Target, a polymerase nucleotidyl transferase domain-containing protein from unclassified Nitrospirota: MQTILYYKKNSLKYLSKIEKYAIKQFVKLIKTALGENLIDIEIFGSKVRGDFTQESDIDILIIVKDRTLDVMDKVGDIASELIFKYNLPLSPVVFSEYEYKINTDMLSPFTLNVKAEGVKL

Starting nanobody: QVQLVESGGGLVQAGGSLRLSCAVSGRTFSDIEFGWFRQAPGKEREFVAGIGWSRGYTYVADSAKGRFTISRDNAKNSVYLQMDSLKPEDTALYYCAAVELRPHGGGYRFRPIFYWGQGTQVTVSS

Predicted starting complex, target first:
Amino acid sequence: MQTILYYKKNSLKYLSKIEKYAIKQFVKLIKTALGENLIDIEIFGSKVRGDFTQESDIDILIIVKDRTLDVMDKVGDIASELIFKYNLPLSPVVFSEYEYKINTDMLSPFTLNVKAEGVKL
Amino acid sequence: QVQLVESGGGLVQAGGSLRLSCAVSGRTFSDIEFGWFRQAPGKEREFVAGIGWSRGYTYVADSAKGRFTISRDNAKNSVYLQMDSLKPEDTALYYCAAVELRPHGGGYRFRPIFYWGQGTQVTVSS
């Protein structure tokens, strides 16, 4: 009898319909703005784990090839638009590939948590 | 700290126009998004229009699309909402808002800081 393996359960089940829609719009705008510079975009944190409160942020990791001032301006601008339009407390976290690798190699609690709970968008 | 003071509200007949102004004081930030929100009696506050800093564009709620235009004048530290083809449903208290969204202390994480004005009343009569 083979062991039934489970994977991450319905990882987006703690998001409302409006939250899912807003995050989908955020991802679309980020992909368009960053193009080939975008390596990865994931949701993590309490909205994935299920231990959120009314005051919890929606945590989104963005990994890019080069984390320039232009990238940070674009991410901030796009996030601000969605925060206004949907009244959502988006909290982007932006790393370059290099910065993320260094933090992972150092076993930072942040990157270990994201690797355990992050859901690709 | 950023302070926002709205003006330009008033009573107008349906089909008319008003221009709202928002004076921004304290200091000017290049990384500040500005917007207009409104709240009618017994309803939740809703987004009306916003204007970005990085992509140089505006965005408007569906209910105001084609009728309202947001603009900013950084030299005068002011944000404007031009409201045309006004309807009784536009009657509300209108708020200027700002969100400052940038990493602090050289970090990787964006943390929003919100600023709100006290509001200006717009009343549209039939």
């Amino acid at each position: 009898m083979q062991t039934i393996l489970y994977y991450k359960k319905n990882s987006l089940k703690y998001l409302s319909k409006i939250e899912k829609y807003a995050i989908k719009q955020f991802v679309k705008l980020i992909k368009t703005a960053l193009g080939e510079n975008l390596i990865d975009i994931e949701i993590f944190g309490s909205k994935v784990r299920g231990d959120f409160t009314q005051e919890s942020d929606i945590d989104i990791l963005i990994i890019v090839k080069d984390r320039t001032l232009d990238v940070m301006d674009k991410v901030g601008d796009i996030a601000s638009e969605l925060i206004f339009k949907y009244n959502l407390p988006l909290s982007p976290v932006v790393f370059s590939e290099y910065e993320y690798k260094i933090n992972t190699d150092m076993l930072s609690p942040f990157t270990l948590n994201v690797k355990a709970e992050g859901v690709k968008l | 700290q950023v302070q926002l003071v709205e003006s330009g509200g008033g009573l107008v007949q349906a089909g008319g126009s008003l221009r709202l102004s928002c004076a921004v004081s304290g200091r000017t930030f290049s990384d500040i998004e500005f917007g207009w929100f409104r709240q009618a009696p017994g309803k939740e506050r809703e987004f009306v229009a916003g204007i970005g800093w990085s992509r140089g564009y505006t965005y408007v709620a569906d209910s105001a699309k084609g009728r309202f235009t947001i603009s900013r004048d950084n030299a005068k530290n002011s944000v404007y909402l031009q409201m045309d083809s006004l309807k009784p449903e536009d009657t509300a208290l209108y708020y200027c808002a700002a969100v400052e969204l940038r990493p602090h202390g050289g970090g990787y994480r964006f943390r929003p800081i919100f600023y709100w004005g006290q509001g200006t009343q717009v009343t549209v009569s039939s």

The site centres on a target helix running from about M72 to K85, beside a strand spanning L90 to F95. The nanobody's CDR2 faces the helix's acidic D73, D77 and E81, its framework covers target F84, and CDR3 reaches across to the strand. Residues are numbered sequentially along each chain. Every structure here, and every gain, loss or tie, is calculated rather than measured. Each trial modifies the working design, the best so far, and is compared with it.

What does Y108W/F110H do in CDR3?

Prediction: It ranks worse. Binder W108 keeps only target F95, losing R67, V94 and E99. Binder H110 retains its backbone hydrogen bonds to the strand but leaves target M72, V75 and G76. Either loss could be responsible.

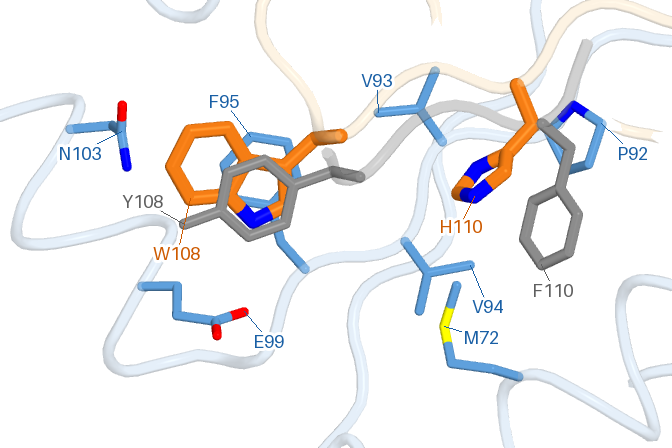
Y108W/F110H near target M72, P92 and F95, with old side chains gray, new ones orange and target residues blue. Dashes in these pictures mark polar contacts in a single prediction; a bond that most other predictions lack is treated as absent in the text.

How does G35S/W53Q, in CDR1 and CDR2, fare?

Prediction: It ranks far worse, with no reliable binding pose. Binder G35 only grazes target F84, while W53 lies against target G76 and D77. Crowding by serine and loss of the broad ring are both possible causes.

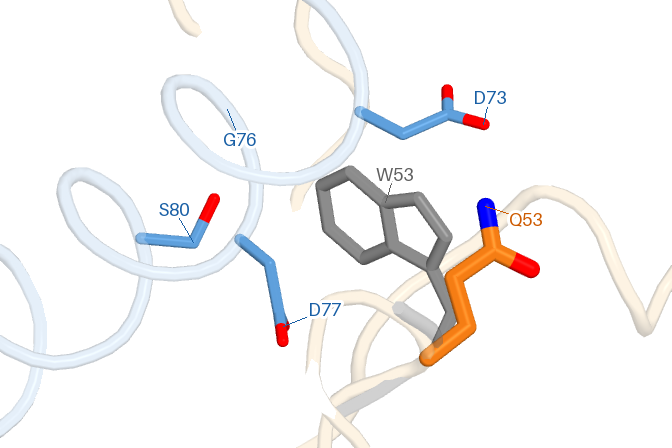
W53Q overlaid on the earlier pose, near target G76 and D77.

What about V99T in CDR3?

Prediction: This is far behind, and cannot be placed with confidence. The binder's valine rests on target S80 and F84. Threonine has a similar shape but trades a methyl for a hydroxyl, which suggests this spot needs a nonpolar group.

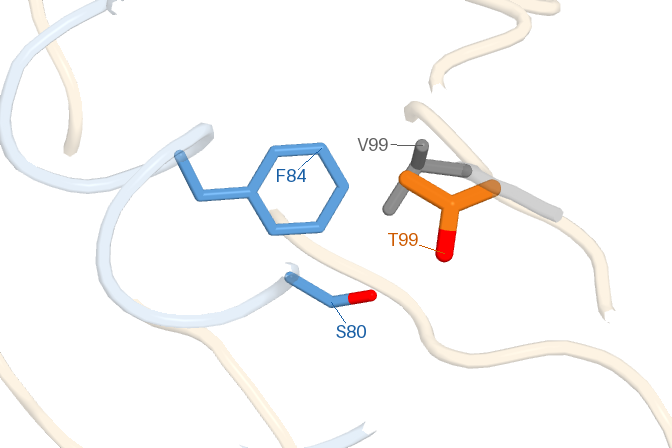
V99T overlaid on the earlier pose, near target S80 and F84.

What happens with Y108R?

Prediction: It is tolerated, ranking about the same, and is not kept. Like tyrosine, the arginine packs against target R67, V94 and F95. It gains a salt bridge to target E99, perhaps offset by R67's nearby positive charge and the loss of several CDR2 bonds.

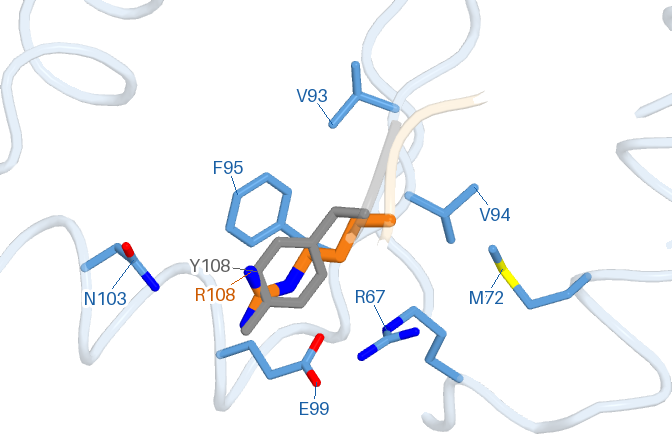
Y108R among target R67, V94, F95 and E99.

How does CDR2 respond to Y59P?

Prediction: The variant is a much poorer predicted binder, with no dependable pose. Binder Y59 covers target E81 and K85. Proline lacks that reach and may also distort the nanobody's strand.

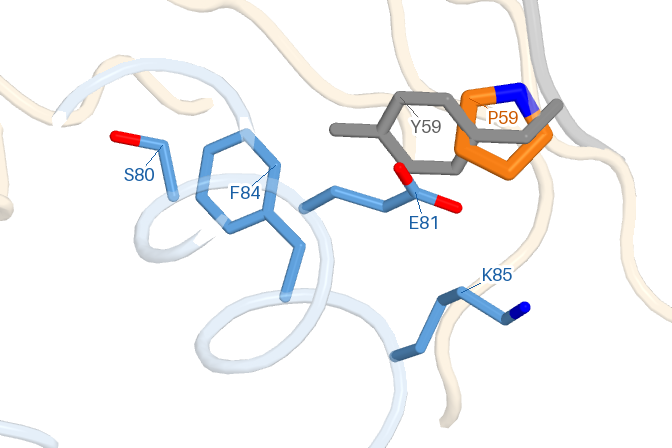
Y59P overlaid on the earlier pose, near target E81 and K85.

What does S54A change in CDR2?

Prediction: It ranks better and becomes the working design. Alanine still sits against target D73 and D77, although a backbone hydrogen bond to D77 disappears. The serine hydroxyl seems dispensable, but the contacts do not explain the gain.

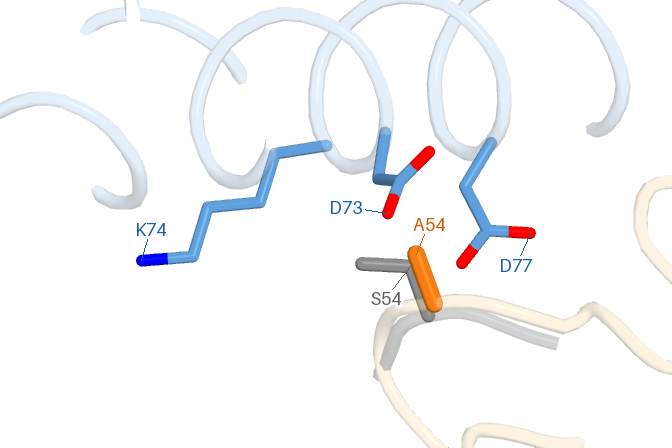
S54A beside target D73 and D77.

And G52S, two positions earlier?

Prediction: It comes out far behind. Both glycine and serine merely brush target D77, but the neighbouring binder W53 loses its contacts with target G76 and D77. Adding a side chain may reshape the loop.

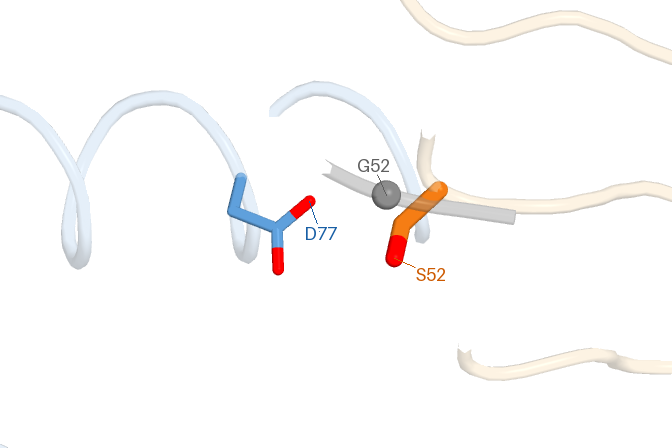
G52S beside target D77.

What is the effect of E33A in CDR1?

Prediction: The substitution is predicted to be advantageous and is carried forward. The glutamate packs on target S80 and F84 but puts a negative charge near target D77. Alanine makes almost no contact, so relief from repulsion probably outweighs the lost packing.

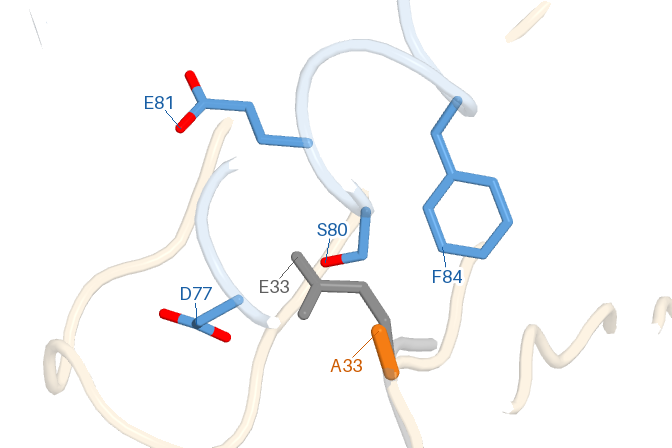
E33A near target D77, S80 and F84.

How does R111K in CDR3 compare?

Prediction: The ranking is essentially unchanged, and arginine stays. Lysine gives up a salt bridge to target D57, while binder A54 gains a backbone hydrogen bond to target D77. The bridge appears to matter little.

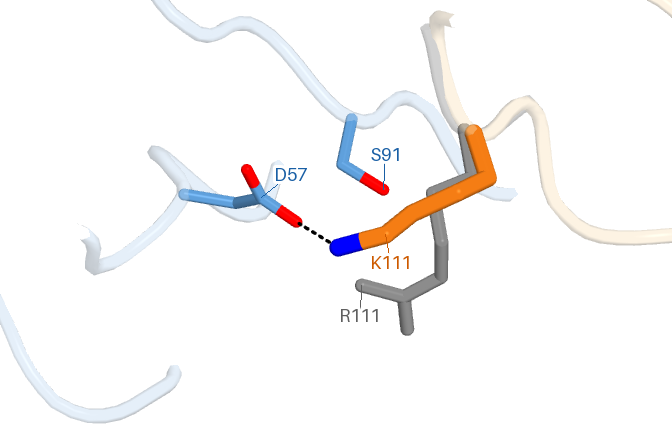
R111K near target D57 and S91.

What does W53R do opposite the acidic helix?

Prediction: It ranks worse. Arginine forms a salt bridge with target D73 but loses tryptophan's packing on D73, G76 and D77. Binder R55 also loses its bridge to target D77, and L101 makes less contact with the helix. A flat ring seems to serve better here than a complementary charge.

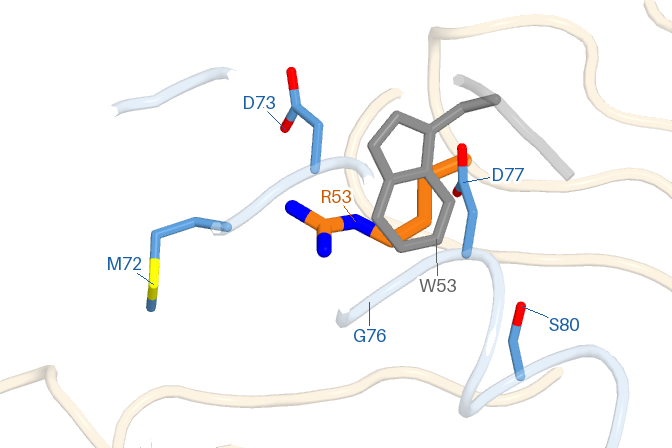
W53R facing target D73, G76 and D77.

What comes of Y57R/Y108S, in CDR2 and CDR3?

Prediction: The pair ranks far worse. Binder position 57 loses its hydrogen bond to target E81. Binder S108 hydrogen-bonds to target R67 and touches M72, but no longer reaches F95 or E99. This trial cannot separate the two effects.

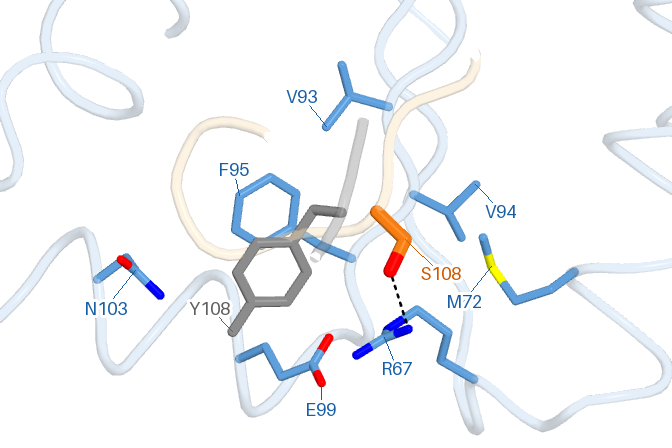
Y108S near target R67, M72, F95 and E99.

How does A33P/A54Y turn out?

Prediction: It falls far behind, without a trustworthy pose. Binder A33 lightly touches target S80 and F84, and A54 sits against target D73 and D77. Proline could strain CDR1, or tyrosine could crowd the helix.

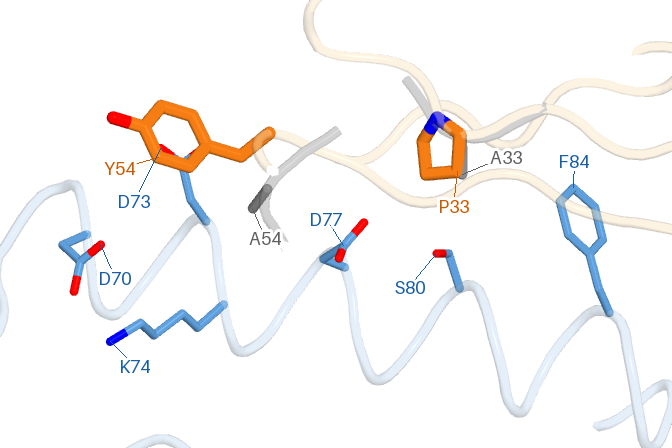
A33P/A54Y overlaid on the earlier pose, near target D73, D77, S80 and F84.

What does Y108S do alone?

Prediction: It is predicted to be very damaging. Serine keeps the backbone hydrogen bond to target V94 and contact with R67, but loses F95 and E99. Since arginine is tolerated here, the position seems to need reach more than an aromatic ring.

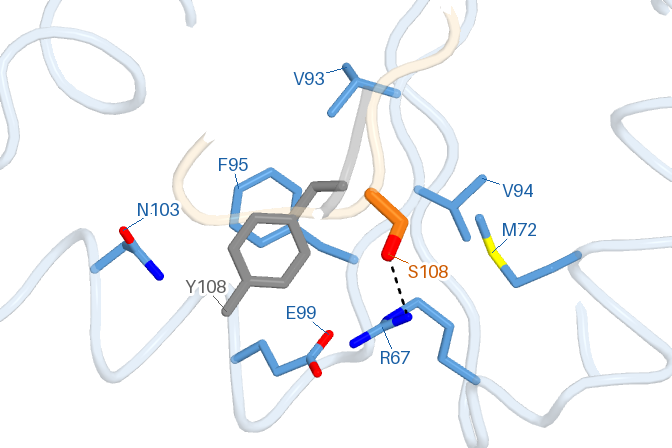
Y108S near target R67, V94, F95 and E99.

What about V99L/Y108R in CDR3?

Prediction: This comes out ahead and is the new working design. Binder L99 adds target I83 to valine's contacts with S80 and F84, while R108 packs on target R67, V94 and F95. Binder F114 also gains target F84, and Y59 a hydrogen bond to target S80. Fuller hydrophobic packing is a plausible reason, but V99L is never tested alone, and Y108R's earlier tie comes from a different background.

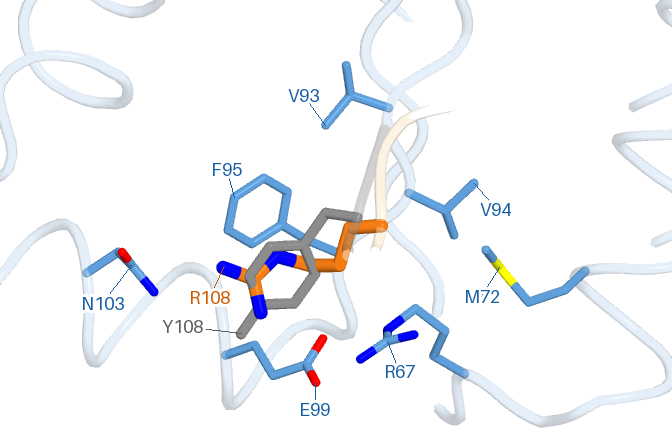
Y108R beside target R67, V94 and F95.

What does F110Y do between helix and strand?

Prediction: It ranks far worse. The added hydroxyl bonds to the backbone of target M72, but the ring loses V75, and binder L101 comes away from target A79, S80 and I83. The pocket may be too snug and nonpolar for tyrosine.

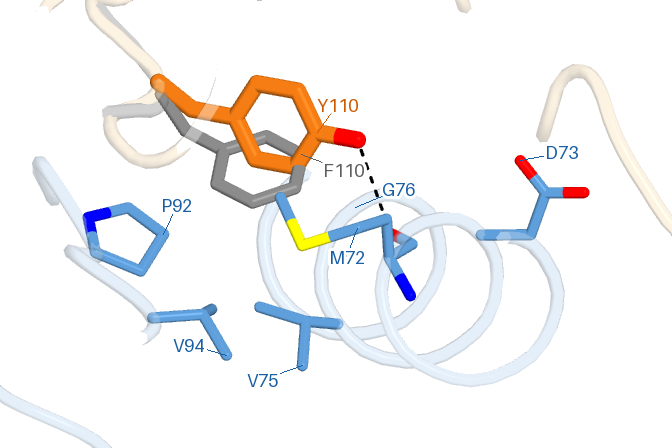
F110Y among target M72, V75, G76 and P92.

And the combination A97K/F110Y?

Prediction: This is a far poorer predicted binder. Binder K97 reaches target F84, which alanine only skims, while binder F114 loses that contact. Binder Y110 leaves target V75 and G76. F110Y already fares badly alone, so lysine's share is unclear.

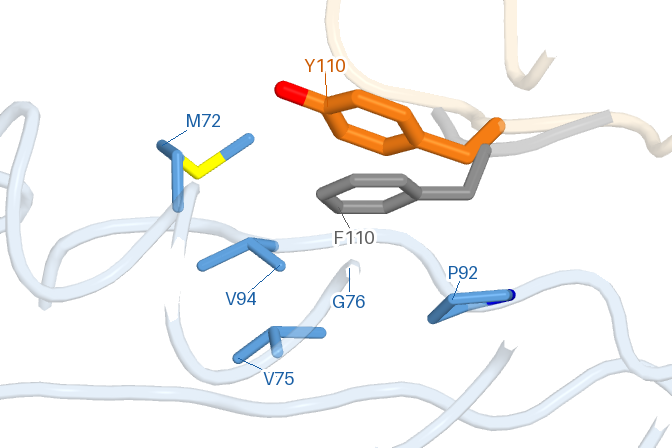
F110Y near target M72, V75, G76 and P92.

What happens with G52S/F110Y?

Prediction: It lands far behind. Binder S52 now presses on target D77, but Y110 again loses target V75, and L101 loses target A79 and S80. Each substitution also ranks far worse singly, and new polar bonds elsewhere do not appear to compensate.

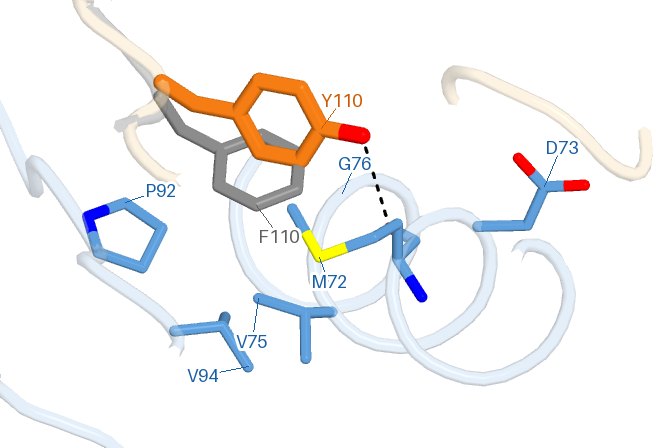
F110Y beside target M72, V75 and P92.

How does Y59Q in CDR2 fare?

Prediction: It ranks worse. Glutamine keeps the packing and backbone hydrogen bond at target E81, but loses tyrosine's bond to S80 and its contacts with F84 and K85. Along with the proline result, this suggests that the ring's broad coverage matters.

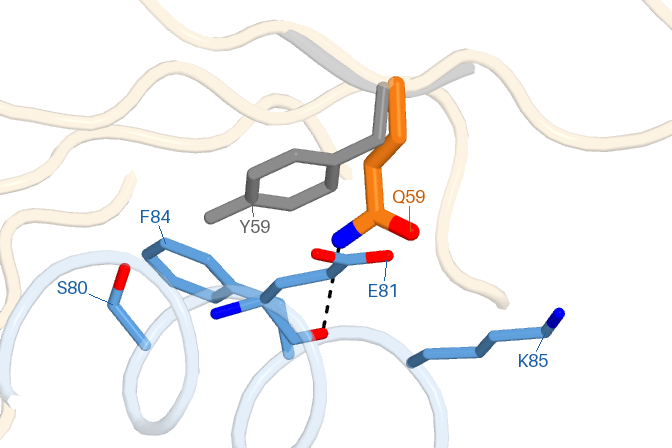
Y59Q near target S80, E81, F84 and K85.

The best design overall carries E33A/S54A/V99L/Y108R. It ranks far better than the start, and its interface is predicted with confidence.

Final nanobody: QVQLVESGGGLVQAGGSLRLSCAVSGRTFSDIAFGWFRQAPGKEREFVAGIGWARGYTYVADSAKGRFTISRDNAKNSVYLQMDSLKPEDTALYYCAALELRPHGGGRRFRPIFYWGQGTQVTVSS

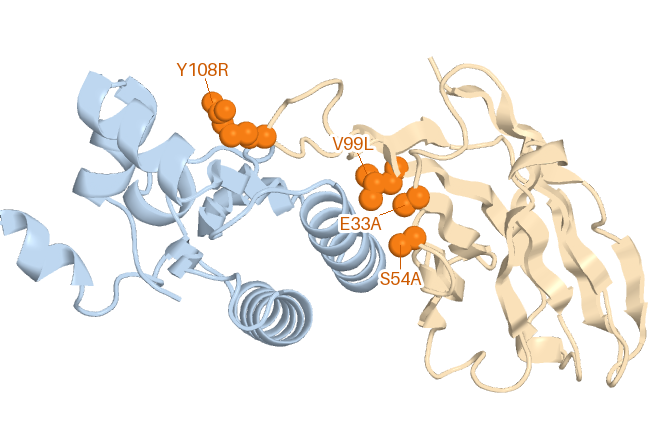
The final complex, with the target pale blue, the binder pale orange and the substituted side chains as orange spheres.

For this target, the predictions favor a nonpolar cover over I83 and F84, supplied by binder F37, F47, L99, L101 and F114, with Y59 alongside. They favor phenylalanine at binder 110, tucked against target M72, V75, G76 and P92. At binder 108, a long side chain such as tyrosine or arginine reaches target F95 while the backbone pairs with target V94. Facing the target's acidic helix, the preferred binder residues are tryptophan at 53, glycine at 52 and alanine at 33 and 54.

The predictions argue against a negative charge at binder 33, an added hydroxyl at 52, 99 or 110, and short replacements at 59 or 108. They also discourage trading packing for a new salt bridge or hydrogen bond, as W53R and F110Y do.